Q: The target is peptide-methionine (R)-S-oxide reductase from Bilateria, possibly a single domain of it.

Target sequence, whose residues carry no prefix: MYHCVCCDSPLFSSDHKYCSGSGWPAFSEAHRASGSDERDASILRRVDTSLGLTRTEVVCKQCEAHLGHVFPDGPGPSGQRFCINSVALKFKPRRH

Starting antibody Fv, with heavy (H:) and light (L:) chains each numbered sequentially: VH: QVQLQESGAEVMKPGASVKISCKATGYTILEYAMEWVKQRPGHGLEWIGEIMPIEGGAYYNEKFKGKATFTADTSSNTAYMQLSSLTSEDSAVYYCARNINGQLYWGQGTTLTVSS VL: DIELTQSPATLSVTPGDSVSLSCRASQSVRNTLHWYQQKSHESPRLLIKYASELASGIPSRFSGSGSGTDFTLSINSVETEDFGMYFCQQNWDRPRTFGGGTKLEIK

Backbone model:
């Protein structure tokens, strides 16, 4: 499980991590999301128009720390690629 | 209003290279990944790969590594696929397609004929 | 690679008949399966997304069902414009793969 470095919220499961080929951590879904339904997830989306481009920023729901961006080109049930800054995450192994 | 316009039909000799264009209108190619698909009779639809213009790069089906190369020119809003070392096996219709959450929205196709 | 097997390969019907087309995946893709129609001399057109969700502008006589490995596209009361090829596509894993297609033709 990948947690927010700042507030320790569980953000992404290793089960949704995949190799995008970019060298950045990529996830197909937020933890506790169901496809496009993120109401139970610990992330929020924001419009980001920086650099003359419209992107969707992803932040921690609890502390609003910047995590990265999401793009509509991923595999799996969401069809989305969460391109997440590795320094925003800390990995916690599962008990089992 | 969104449209993908591919380059016209090509007739090529074995051993040559070809560059197929896919011009987008109604959106910027920076917004969505561009997919490339090969269609021939008896082989159905084969995914060649994709180019993800923001924070993603280009990704190829293993079957097409070394055959296909993807590029994009944001100033002309055009994606390109180059096919190298052409053989008769490369004769097909080639589609570009806009990827929205895994669903594909296709261009009109480019017919490539490789013959001696 | 995830293999998609479509059946039947050809389906001959009279306008007004109702039909079902099958797509079977070699492993679970959950609901991450999309359906396309390709008419003669045209590019594919999205019909169904996520196994069962009708794409924008698609007539309600089309429907989709299934999850996991077994998927069905249904056309209720086939119209003359429905004849052509139908393909399933999975987006569960790379490479993206397509079924071999079902040809819907006039009897």

A: All structures and binding effects here come from a prediction model, not from laboratory measurement.

Q: What does H:T28N + H:E31Q do?

A: Predicted affinity rises, making this the current lead. In CDR-H1, H:N28 grazes L53, where threonine had no steady contact. H:E31 only brushed P72, while the neutral H:Q31 also reaches L53, T54 and F71. Nearby, H:E55 switches its salt bridge from R55 to R81. Neither replacement can be credited separately.

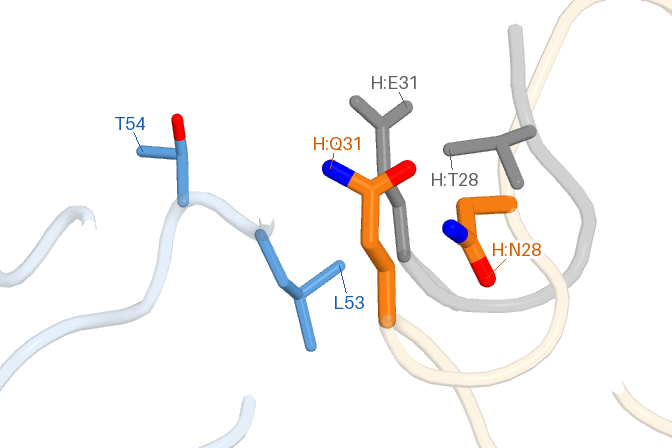
H:T28N + H:E31Q beside L53 and T54, with old side chains gray, new ones orange and target residues blue. These views use one predicted model apiece and draw its polar contacts as dashes; the text counts only contacts that most of the models share.

Q: What about H:L30I + H:Y59T?

A: Predicted affinity holds steady, so the lead stays. Isoleucine rests on L53 as leucine did. In CDR-H2, H:T59 hydrogen-bonds to the backbone of S20 instead of packing against it, while L:R94 trades contacts with Y18 and C19 for one with D73. These exchanges may cancel out.

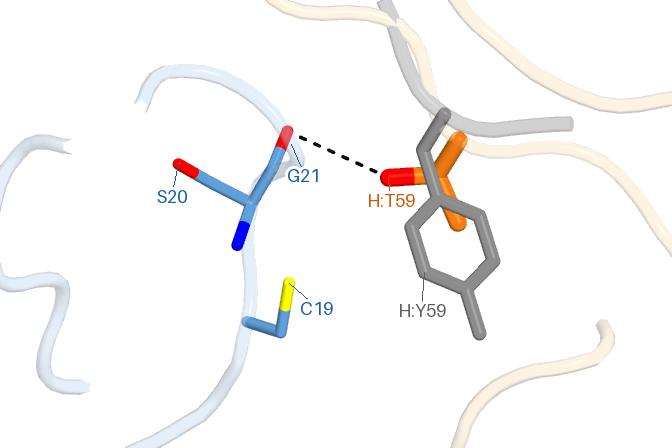
H:Y59T near C19, S20 and G21.

Q: And H:A58M, in CDR-H2?

A: By the model, the design is about as likely to bind, and it is not kept. Methionine only skims S20 and G21, as alanine did, so its extra length seems to find little use.

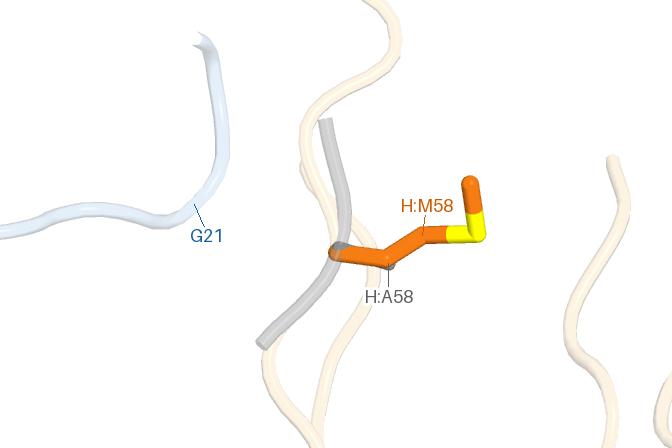
H:A58M near G21.

Q: How does H:M52F fare?

A: It is more likely to bind, by the model, and becomes the current lead. This CDR-H2 residue keeps its contacts with S20 and R81 and adds D73. A broad, rigid ring probably fills the space between them better than a flexible methionine, although H:E55 loses contact with C83 and H:Y59 eases off S20.

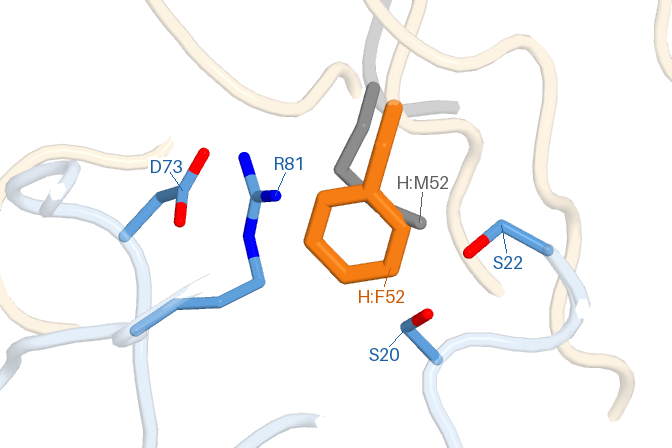
H:M52F among S20, S22, D73 and R81.

Q: What does H:A58M do with H:F52 in place?

A: Predicted affinity is essentially unchanged, so alanine stays. Light contact with S20 and G21 gives way to a hydrogen bond with S20, but it joins the two backbones and does not involve the methionine side chain.

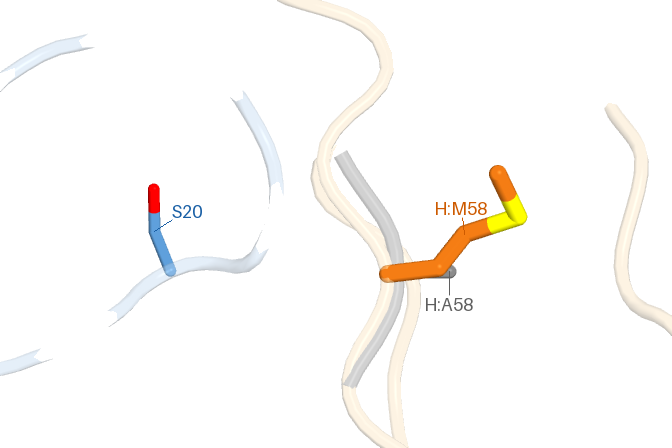
H:A58M beside S20.

Q: And H:Y59F?

A: The model sees no real difference, and the lead stands. Either ring merely brushes C19 and S20, which suggests that the tyrosine hydroxyl contributes little.

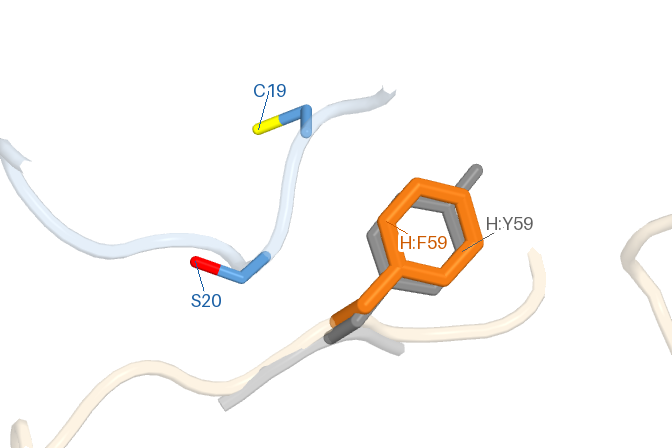
H:Y59F near C19 and S20.

Q: What happens with H:N101D + L:Y50W?

A: Predicted affinity falls sharply, and the pair is dropped. In CDR-H3, H:D101 keeps the backbone bond with P72 but loses asparagine's hydrogen bond to the G79 backbone. In CDR-L2, tryptophan packs against P77, where tyrosine skimmed P77, S78 and G79. Aspartate lacks an amide donor and adds negative charge near a loop carrying D73, but the bulkier tryptophan could also be responsible.

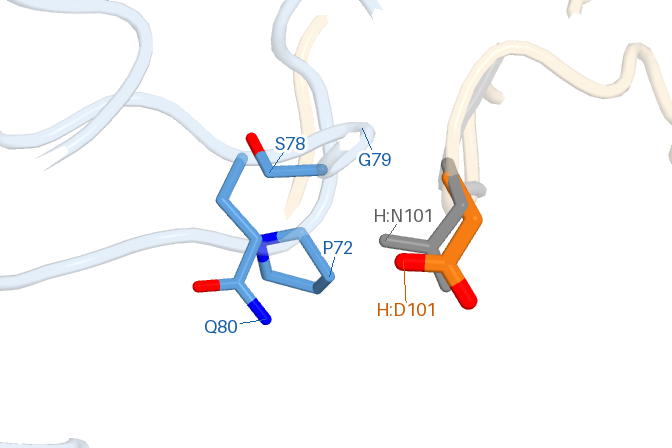
H:N101D beside P72, S78, G79 and Q80.

Q: What about H:Y32M, in CDR-H1?

A: Predicted affinity rises, and this becomes the current lead. Methionine lies against P72 just as tyrosine did, so the explanation may lie with its neighbors. H:Q31 gains a hydrogen bond to the T54 backbone and H:F52 spreads onto G21 and S22, though H:N101 loses its bond to G79. The slimmer side chain may let the loops settle closer.

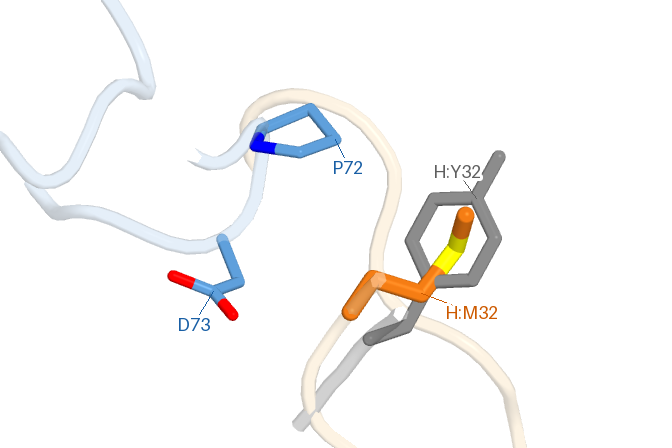
H:Y32M beside P72 and D73.

Q: And H:E55L, in CDR-H2?

A: The design is far less likely to bind, by the model, and is set aside. Glutamate packs against S22, W24 and C83 and forms a salt bridge with R81. With leucine, no reliable bound arrangement emerges, plausibly because a hydrocarbon side chain cannot pair with that arginine.

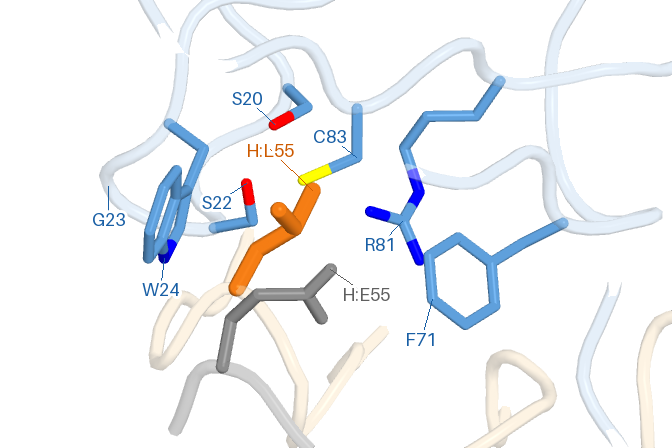
H:E55L laid onto the earlier design's pose, near S22, W24, F71, R81 and C83.

Q: What does H:L30R do?

A: Predicted affinity hardly moves, so leucine is retained. Arginine also lies against L53, presumably through the hydrocarbon part of its side chain, and the position appears tolerant.

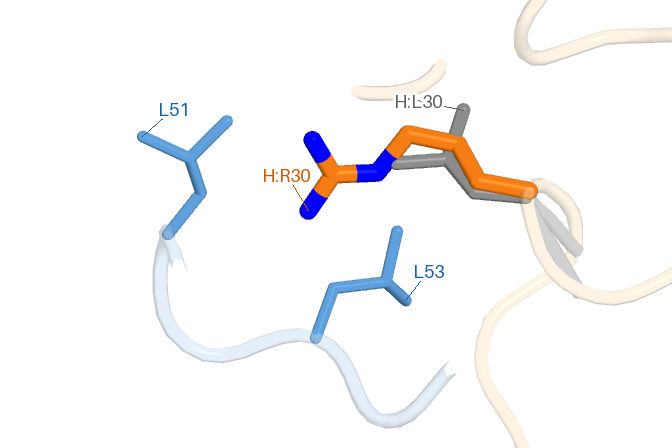
H:L30R near L51 and L53.

Q: How about H:E50R, in CDR-H2?

A: Predicted affinity drops steeply, leaving the lead as it is. Glutamate only grazes D73, and arginine, despite having the opposite charge to that aspartate, makes no lasting target contact. L:R30 and L:Y50 lose hold of P77, and L:R94 stops packing on S20. The charge reversal may disturb how the binder's own loops fit together.

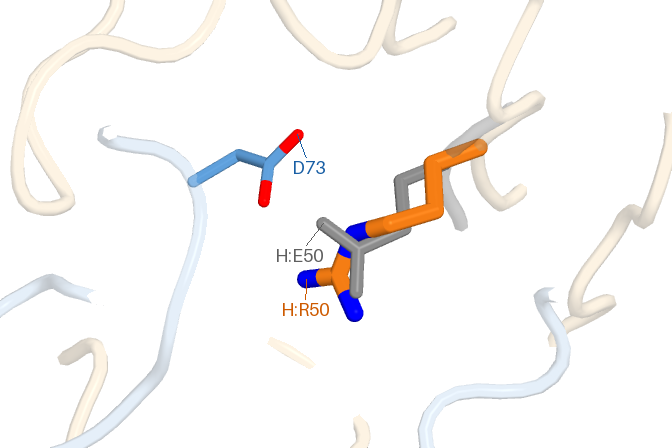
H:E50R near D73.

Q: And H:E50R + H:A58M together?

A: This design is much less likely to bind, by the model, and is not kept. H:R50 brushes S20 rather than D73, and H:M58 lacks the backbone bond with G21 that alanine makes in the current lead. The same P77 contacts disappear. Since H:E50R alone causes a large fall, it is the likely cause here.

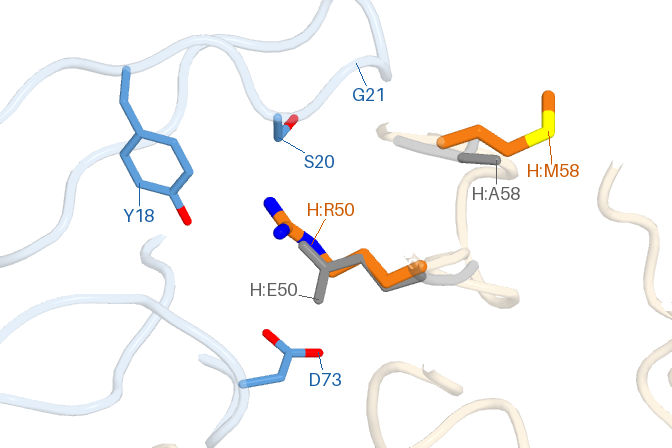
H:E50R + H:A58M near Y18, S20, G21 and D73.

Q: What comes of H:E55D + L:R30Y?

A: A large fall in predicted affinity rules the pair out. The lead has H:E55 paired with R81 and L:R30, in CDR-L1, against P77, whereas the variant cannot be placed on the target with confidence. Aspartate keeps the charge but may be too short, though its effect cannot be separated from the tyrosine's.

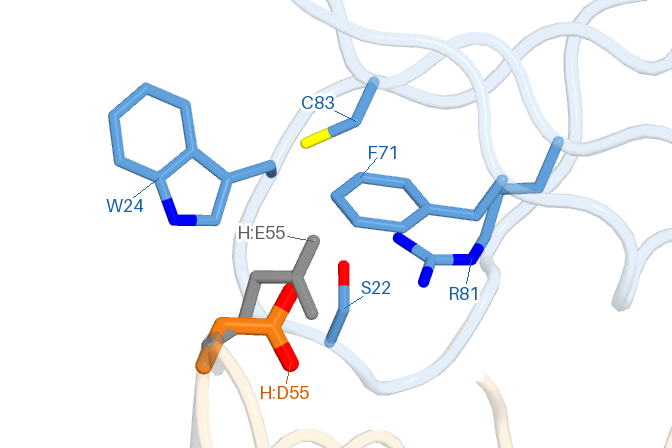
H:E55D laid onto the earlier design's pose, near S22, W24, F71, R81 and C83.

Q: What about H:I100H, in CDR-H3?

A: Predicted affinity falls, so isoleucine stays. Histidine presses on P72, which isoleucine only grazed, but H:F52 loses G21 and S22, and H:E55 loses W24. The closer local contact may tilt CDR-H2 away from its patch.

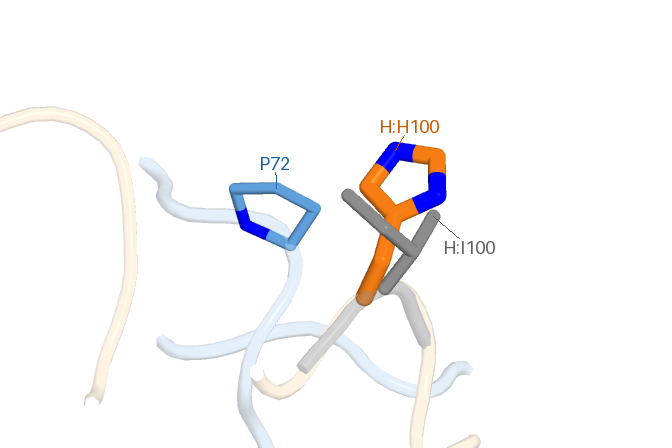
H:I100H beside P72.

Q: And H:A33N + L:R96G?

A: By the model, binding becomes far less likely, and both are discarded. In the lead, H:A33 packs against D73 and hydrogen-bonds to it through its own backbone, while L:R96, in CDR-L3, bonds to the D73 backbone. The variant has no dependable bound structure. Asparagine may crowd D73, and glycine removes the arginine's donors, but their shares are unknown.

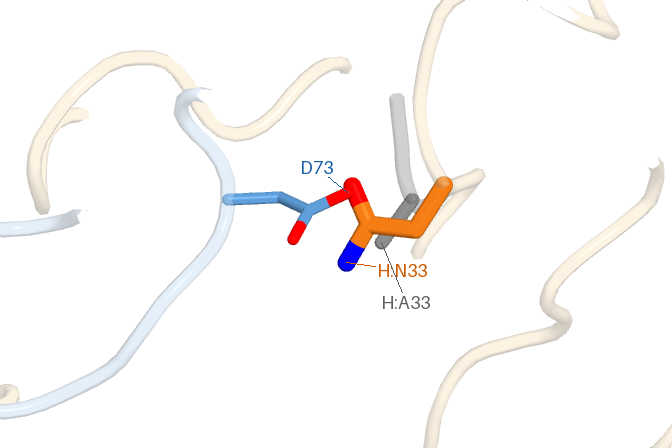
H:A33N beside D73.

Q: What does L:R96S do?

A: Predicted affinity falls, and arginine is retained. Serine, probably too short to reach the D73 backbone, makes no steady target contact. H:F52 also slips from G21 and S22, and H:E55 from W24, suggesting that this arginine helps position the whole interface.

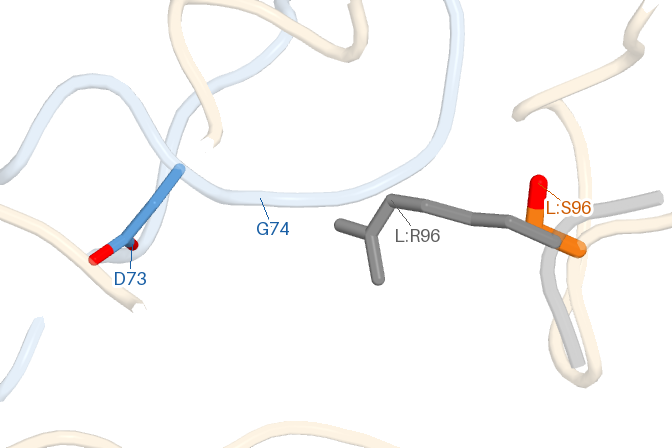
L:R96S near D73 and G74.

Q: Which design is best overall?

A: The one carrying H:T28N + H:E31Q + H:Y32M + H:M52F. By the model, it is far more likely to bind than the starting antibody, although confidence in its interface is only moderate.

Its sequence is: VH: QVQLQESGAEVMKPGASVKISCKATGYNILQMAMEWVKQRPGHGLEWIGEIFPIEGGAYYNEKFKGKATFTADTSSNTAYMQLSSLTSEDSAVYYCARNINGQLYWGQGTTLTVSS VL: DIELTQSPATLSVTPGDSVSLSCRASQSVRNTLHWYQQKSHESPRLLIKYASELASGIPSRFSGSGSGTDFTLSINSVETEDFGMYFCQQNWDRPRTFGGGTKLEIK

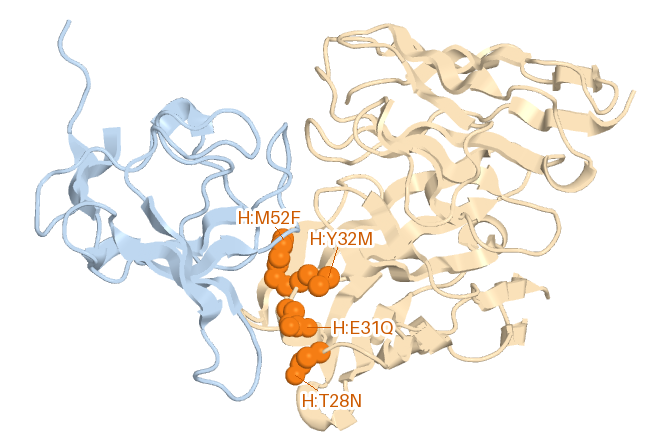
The whole final complex, with the target pale blue, the binder pale orange and side chains that differ from the start as orange spheres.

Q: What does this target want from a binder?

A: The predictions favor a binder that holds the loop from P72 to G79 largely by its backbone. H:A33, H:N99 and L:R96 converge on D73, H:N101 bonds to P72, and L:N91 bonds to G74 and G76, while L:R30, L:T32 and L:W92 cover P77. Of these, the long hydrogen-bond donor at L:96 has the most direct support.

On the adjoining patch, they favor an aromatic ring at H:52, spanning S20 to S22, D73 and R81, and glutamate at H:55 to pair with R81. In CDR-H1, they prefer a slim hydrophobic side chain at H:32 against P72, and neutral amides at H:28 and H:31, judged as a pair, near L53 and T54. H:30, H:58 and H:59 tolerate the replacements tried without gaining from them.

They argue against arginine at H:50, leucine at H:55, histidine at H:100 and shortening L:R96. The pairs H:N101D + L:Y50W, H:E55D + L:R30Y and H:A33N + L:R96G are also best avoided, though the fault within each is unresolved.